# Reshaping a nanobody against ComGF

The starting design was a 121-residue nanobody set against competence protein ComGF from Lactobacillales. Every structure and binding effect described here was computed, and none was measured.

Target sequence: MQQQLQRTKEKEWEVFLIQLEYELKDDYFVKVADNTLYLKSERGEEVLIQPYQTMVRKRKNGGHQPMLTDVASFTLRKEKEQIQLEVVFLNGYKRWGQWEIQTA

Starting nanobody: EVQLVESGGGTVQPGGSLRLSCEVSGTTFSILDMGWDRQAPGKQRELVATILDDGFIIYADSVKGRFAISRDKDKNTVYLEMNNLKPEDTAVYYCDVGLFDYATGLSRDSWGQGTQVTVSS

Folding the sequences together gives this model.
């Protein structure tokens, strides 16, 4: 009997969480604006994690990489030293997360 | 139409090695990730390893240090080197590819037919 899960969105979400945590660990936090996460690398490069069409993408050095696909909405807020995220996929799945940030 | 050609499975003794490969062809979509899942009889399918388009690699905890994933972008081929194989690694291994259409912003999964890996004492 095969488990009936929408494996693509669960896989994408798990991978996205790992990638986001990696970026937050490796890059400096700048701000959250317009549902976009602004980071800066140790080399001074701007890194954006933002909604675009029906995806969430990472932009760095003129490059463009999808991080999540089939996205209906991507809502990102900053509360004190925490960022909070809700994602709704086109199939109705909702996922959320929160992370502590360091503004050093 | 997307085609996945898997090879490299077989039967080995505990401690043995195998190398799996999967070549992807017949698609105009971008490849988001390439990797391997496995399913043992009576168990849930589980992720083994995947490599993302930017080179980021994820392994299941149960295979870290023993398995190595790699790819050849020119050939759209992903490889899994499996070392120090154990009886619990016995399963059907499926190539698993995430595809993305930039024109629509929509994604597709594609899986191979699976290749049997048997580790028997």
């Amino acid at each position: 009997m095969q488990q009936q899960l929408q494996r693509t969105k669960e896989k994408e979400w798990e991978v996205f969480l790992i990638q986001l945590e990696y970026e937050l660990k490796d890059d400096y936090f700048v701000k959250v604006a317009d549902n976009t996460l602004y980071l800066k690398s140790e080399r001074g490069e701007e890194v954006l994690i933002q909604p675009y069409q029906t995806m969430v993408r990472k932009r760095k050095n003129g490059g463009h990489q999808p991080m999540l696909t089939d996205v209906a909405s991507f809502t990102l807020r900053k509360e004190k030293e925490q960022i909070q995220l809700e994602v709704v996929f086109l199939n109705g799945y909702k996922r959320w997360g929160q992370w502590e940030i360091q503004t050093a | 139409e997307v085609q996945l050609v898997e090879s490299g499975g077989g039967t080995v003794q505990p401690g043995g090695s195998l190398r799996l490969s999967c070549e992807v062809s017949g698609t105009t979509f971008s490849i988001l990730d390439m990797g391997w899942d496995r399913q043992a009889p009576g168990k849930q399918r589980e992720l083994v390893a995947t490599i993302l388009d930017d080179g980021f690699i994820i392994y299941a905890d149960s295979v870290k240090g023993r398995f190595a994933i790699s790819r050849d972008k020119d050939k759209n081929t992903v490889y899994l080197e499996m070392n120090n194989l154990k009886p619990e690694d016995t399963a059907v291994y499926y190539c698993d590819v995430g595809l993305f259409d930039y024109a629509t912003g929509l994604s597709r999964d594609s899986w191979g037919q699976g290749t049997q890996v048997t580790v028997s004492s």

Numbering runs sequentially along each chain, not by an antibody scheme. The nanobody's CDR2 lay along a target helix, covering Val15, Ile18, Gln19 and Tyr22, while CDR3 reached across the target strands bearing Met55, Pro66 and Thr69. Binder Asp33, Asp37 and Asp96 faced the target's basic pair, Arg7 and Lys11.

## 1. G98L

Binder Gly98, in CDR3, had no consistent contact with the target. Swapping it for leucine was predicted to be damaging. The mutant could not be placed reliably, so the cause stayed unclear.

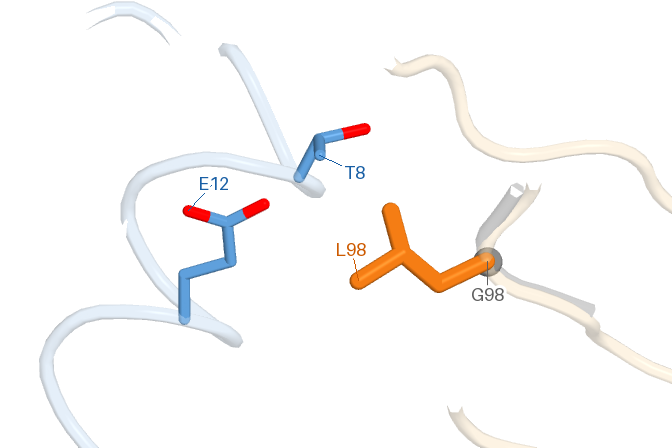
G98L overlaid on the earlier pose, with the old residue gray, the new one orange, and target Thr8 and Glu12 blue. Each close-up shows one of several predicted models, with close polar atoms joined by dashes; only those that persist from model to model count as bonds in the text.

## 2. D54T, F56Q, S107H

Binder Asp54 hydrogen-bonded to target Gln65, Phe56 covered the target helix, and Ser107 bonded to target Lys9, Thr69 and Asp70. The mutant was expected to be a weaker binder. No convincing pose emerged, perhaps because aromatic packing and polar bonds were disturbed together.

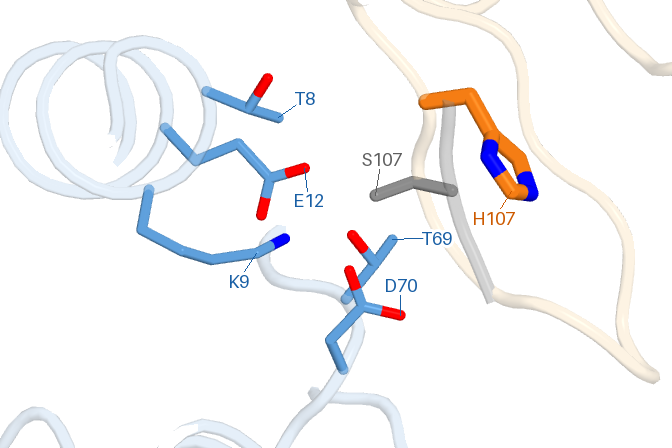
S107H overlaid on the earlier pose, near target Lys9, Thr69 and Asp70.

## 3. F56M, S107T, D109T

These swaps again changed the binder's helix-covering Phe56 and hydrogen-bonding Ser107, along with Asp109, which bonded to target Thr8. Together they were predicted to be damaging. The binding mode became uncertain, and no single swap could be blamed.

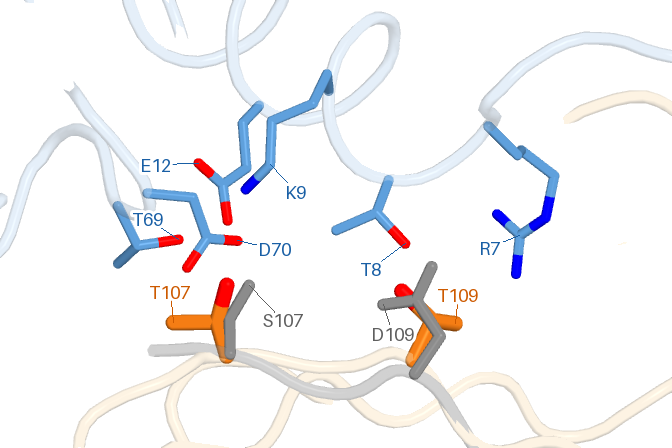
S107T and D109T overlaid on the earlier pose, near target Thr8, Thr69 and Asp70.

## 4. L32M, I58P, D109N

Binder Leu32, Ile58 and Asp109 touched target Pro66, Val15 and Thr8, respectively. A weaker binder was expected. The complex was poorly defined; proline, lacking a backbone amide hydrogen, may have distorted the strand at the end of CDR2.

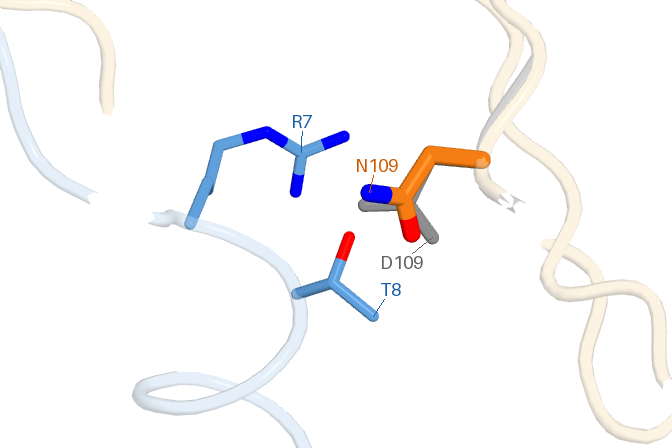
D109N overlaid on the earlier pose, beside target Arg7 and Thr8.

## 5. L32F, F56E, D96F

Binder Leu32 rested on target Pro66 and Phe56 on the helix, while Asp96 formed salt bridges with target Arg7 and Lys11. This combination was predicted to be damaging, and gave no dependable pose. Added bulk, or a charge on the helix's greasy face, could have been responsible.

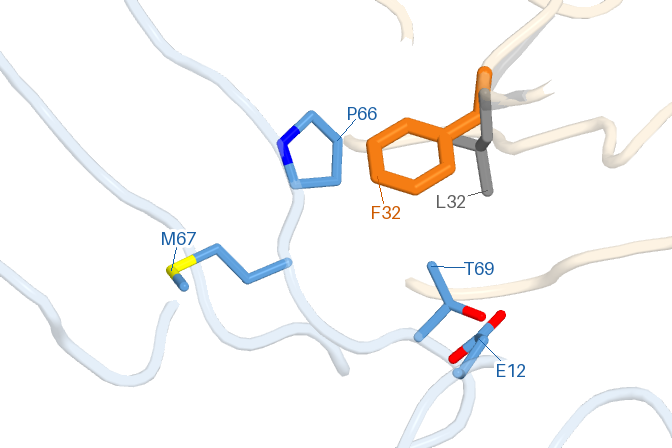
L32F overlaid on the earlier pose, near target Glu12, Pro66 and Met67.

## 6. T50Y, L106K, S107P

Binder Thr50 leaned on target Lys11, Leu106 only grazed the surface, and Ser107 bonded to target Lys9, Thr69 and Asp70. The mutant was expected to bind more weakly. Its placement was unresolved, though losing the serine hydroxyl and constraining the loop plausibly contributed.

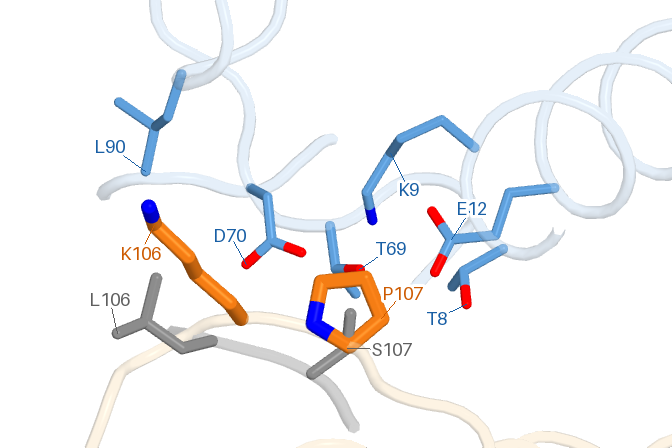
S107P and L106K overlaid on the earlier pose, near target Thr69, Asp70 and Leu90.

## 7. D109R

This swap reversed the charge of binder Asp109, the hydrogen-bond partner of target Thr8. It was predicted to be highly advantageous, and the mutant became the best design so far.

Arg109 lay against target Thr8 and Lys11, despite the lysine's like charge. Binder Asp37 and Asp54 gained salt bridges to target Lys11 and Lys58, respectively. Meanwhile binder Asp33 and Thr50 let go of target Lys11, and Phe56 of target Ile18. The benefit may have come from this wider resettling more than from the arginine's own contacts.

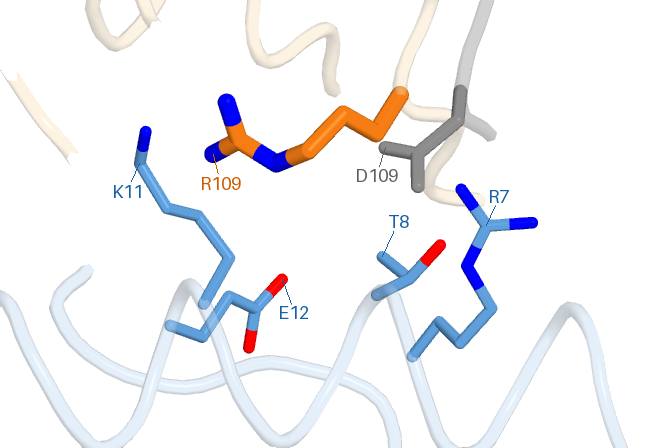
D109R with target Arg7, Thr8, Lys11 and Glu12.

## 8. D33Y

In the Arg109 design, binder Asp33 had no regular partner. Tyrosine there was predicted to be severely damaging. No trustworthy pose remained; possibly the ring could not fit while Arg109 also pressed on target Lys11.

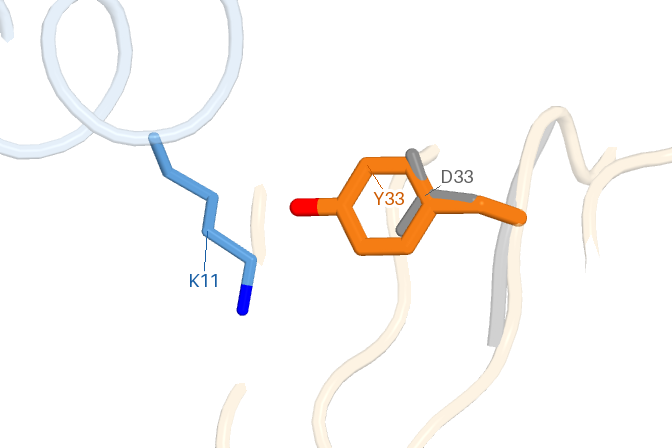
D33Y overlaid on the earlier pose, beside target Lys11.

## 9. D54I, I58V, Y102R

Binder Asp54 paired with target Lys58, Ile58 covered target Val15 and Ile18, and Tyr102 lay on target His64 and Pro66. A much weaker binder was expected. The mutant found no settled position, perhaps because it gave up a salt bridge and nonpolar surface at once.

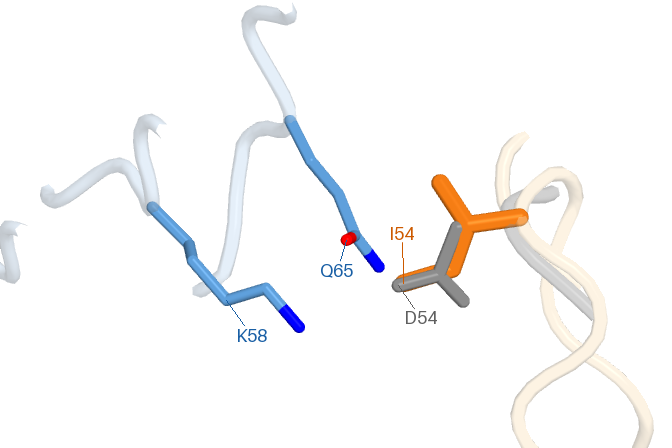
D54I overlaid on the earlier pose, near target Lys58 and Gln65.

## 10. Y102Q

Here binder Tyr102, resting on target His64 and Pro66, was changed alone. The swap was predicted to be damaging. Glutamine merely brushed the histidine and lost the proline, suggesting that this patch favored a flat aromatic face.

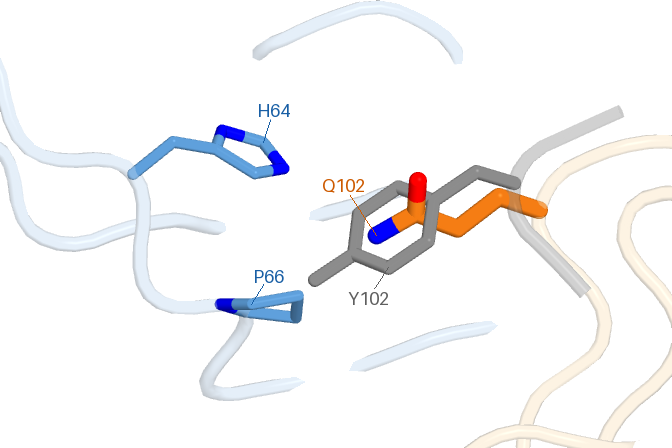
Y102Q with target His64 and Pro66.

## 11. D33Y, G98L, R109D

Binder Asp33 and Gly98 had no lasting contacts, and Arg109, here returned to aspartate, touched target Thr8 and Lys11. The mutant was expected to be a stronger binder, and all three swaps were carried forward.

Tyr33 now lay against target Lys11 and Val15, Leu98 met target Glu12, and Asp109 regained its bond to target Thr8, although the bridge to target Lys58 disappeared. Tyr33 and Leu98 had each been unfavorable when introduced alone, so their added packing apparently depended on the surrounding residues.

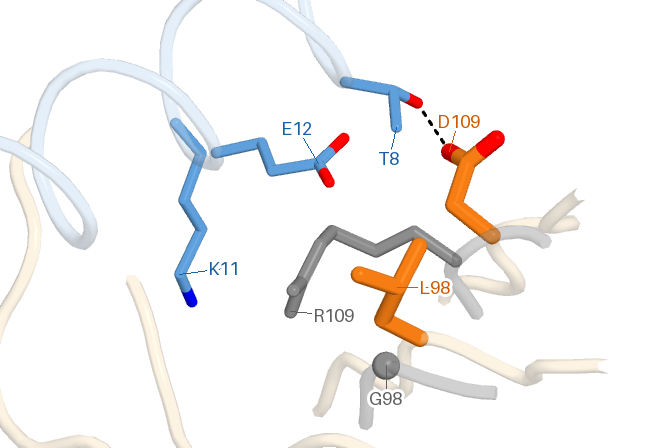
R109D and G98L with target Thr8, Lys11 and Glu12.

## 12. D54I, Y102Q, S107N

Binder Asp54 touched target Gln65, Tyr102 touched target Pro66, and Ser107 bonded to target Thr69 and Asp70. Changing all three was predicted to be damaging. Ile54 kept its contact, but Gln102 left the proline, and Asn107 retained only the backbone bond among its hydrogen bonds to target Asp70. Binder Leu47 and Phe100 also slipped off target Glu14 and Met55, so several losses probably added up.

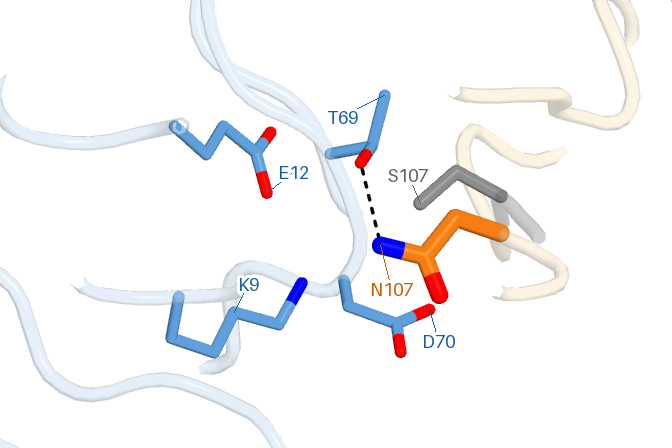
S107N with target Lys9, Glu12, Thr69 and Asp70.

## 13. I58L, D96K, F100Y

Binder Ile58 sat on target Val15 and Ile18, Asp96 paired with target Lys11, and Phe100 nestled among target Met55, Pro66 and Thr69. The mutant was expected to be a far weaker binder, and could not be positioned with any certainty. Lysine facing lysine was a plausible cause, as was an extra hydroxyl in a largely nonpolar site.

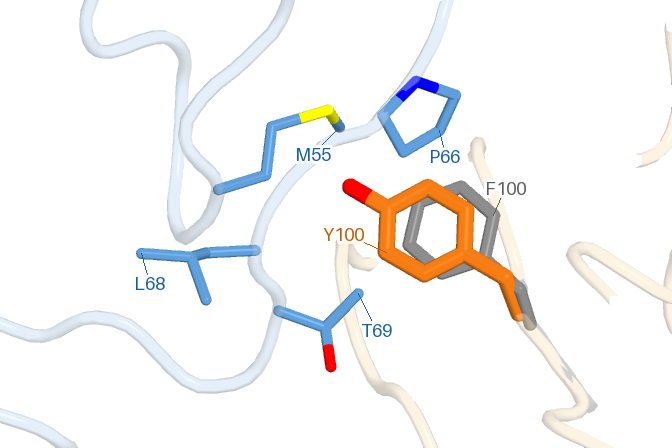
F100Y overlaid on the earlier pose, among target Met55, Pro66 and Thr69.

## 14. F56L, L98I, Y102D

Binder Phe56 covered target Gln19 and Tyr22, Leu98 met target Glu12, and Tyr102 met target Pro66. These swaps were predicted to be damaging. Leu56 kept both partners, Ile98 hardly reached the target, and Asp102 traded proline packing for a hydrogen bond to target His64. Binder Ser107 also lost its bond to target Thr69. New contacts from binder Leu32 and Tyr33 apparently did not compensate.

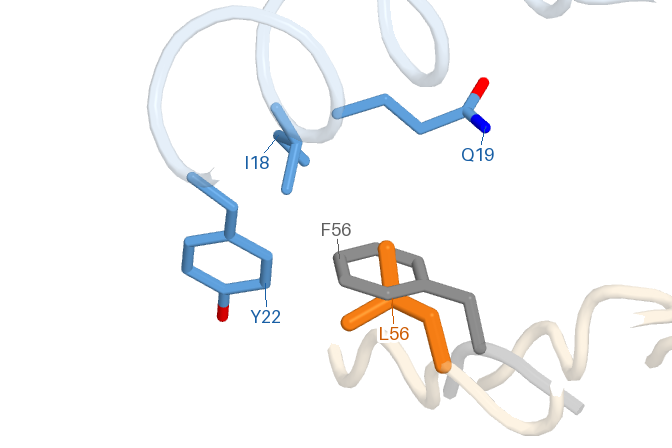
F56L with target Ile18, Gln19 and Tyr22.

## 15. A103E

Binder Ala103 made no persistent contact. Glutamate was predicted to be tolerated, with essentially no change, and was not kept. It found no partner either, probably because this position lay outside the interface.

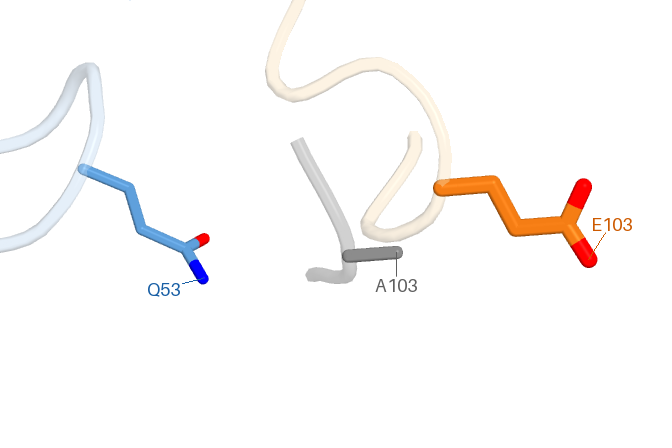
A103E with target Gln53.

## 16. D96S, L106R, R108E

Binder Asp96 bridged to target Lys11, Leu106 skimmed target Asp70 and Leu90, and Arg108 had no stable partner. The set was predicted to be advantageous, giving a new best design so far.

None of the new side chains engaged the target appreciably. Instead, binder Asp109 and Trp111 gained backbone hydrogen bonds to target Gln6 and Gln2, and binder Arg45 no longer sat close to target Arg7. That relief of repulsion and the new bonds may have outweighed Asp109 approaching the like-charged target Glu12, but no one swap could be credited.

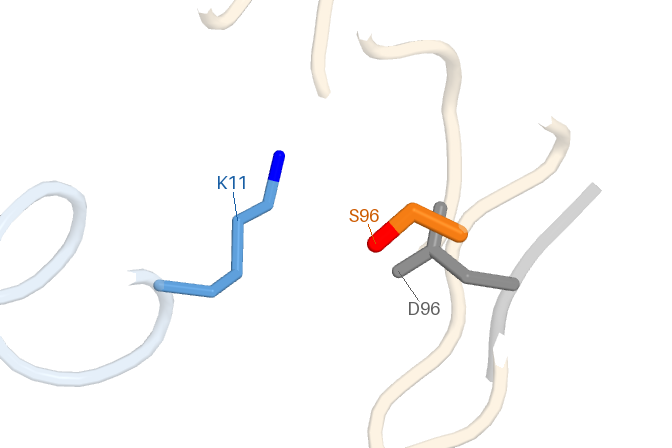
D96S with target Lys11.

## 17. S107T

Binder Ser107 still hydrogen-bonded to target Thr69 and Asp70. With threonine, a weaker binder was expected. The bond to the aspartate vanished, as did the backbone bonds to target Gln2 and Gln6, and target Lys11 switched from binder Thr50 to Ser96. One extra methyl group seemed enough to shift the loop.

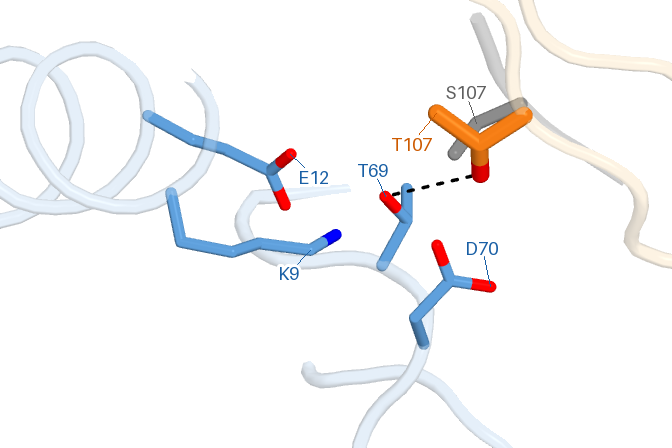
S107T with target Lys9, Glu12, Thr69 and Asp70.

## 18. S96D, E108L, D109S

Binder Ser96 lightly touched target Lys11, Glu108 was free, and Asp109 had its backbone bond to target Gln6. The swaps were predicted to be tolerated, leaving things about level, and were not adopted. Asp96 restored its salt bridge and Ser109 rested on target Thr8. However, binder Arg45 again neared target Arg7, and binder Thr50 and Trp111 lost hydrogen bonds, so gains and losses probably cancelled.

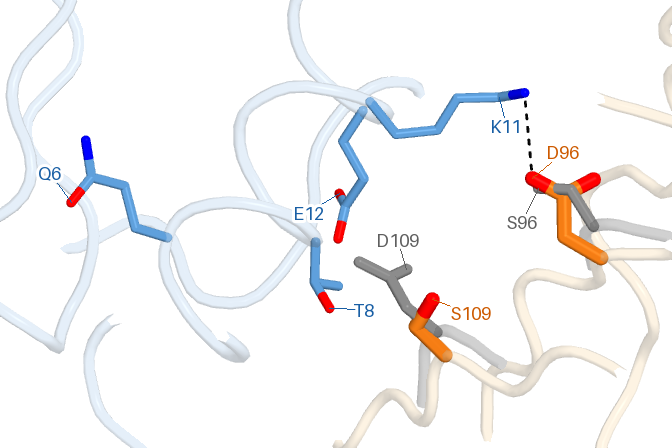
D109S and S96D with target Gln6, Thr8, Lys11 and Glu12.

## The final design and what the target favors

Mutant 16 was the best overall, differing from the start by D33Y, D96S, G98L, L106R and R108E. It was expected to be a far stronger binder than the starting design, and its interface was modelled with confidence.

Final nanobody: EVQLVESGGGTVQPGGSLRLSCEVSGTTFSILYMGWDRQAPGKQRELVATILDDGFIIYADSVKGRFAISRDKDKNTVYLEMNNLKPEDTAVYYCSVLLFDYATGRSEDSWGQGTQVTVSS

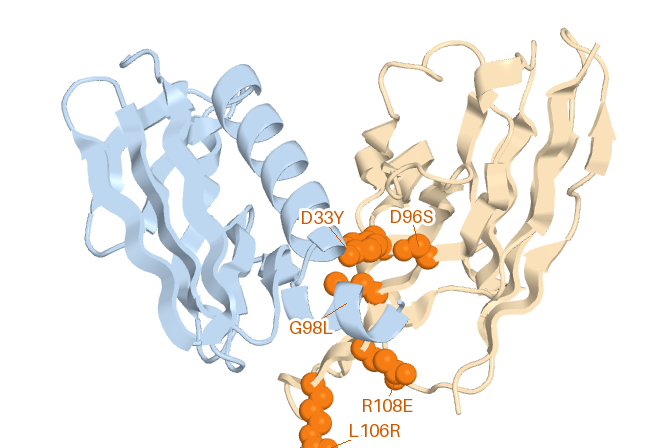
The final complex, with the target pale blue, the binder pale orange, and side chains that differ from the start as orange spheres.

Along the target helix, the predictions favored broad nonpolar cover from binder Tyr33, Leu47, Leu52, Phe56, Ile58 and Leu98, with Tyr33 and Leu98 helping only in the mutant that combined them. Target Lys11 was held by binder Asp37 and Thr50, so a further acid at binder position 96 appeared optional. Binder Trp111 covered the target's N-terminal end.

On the target strands, the favored arrangement placed aromatic rings at binder positions 100 and 102 against target Met55, Thr69 and Pro66, and a small hydroxyl, binder Ser107, between target Thr69 and Asp70. Single swaps argued directly for keeping Tyr102 and Ser107, where even threonine was unfavorable. Replacing binder Asp54 or Phe56, or putting lysine or phenylalanine at position 96, also looked best avoided, though those changes came only in combinations. Charged side chains were readily accommodated at binder positions 103, 106 and 108, clear of the contact surface.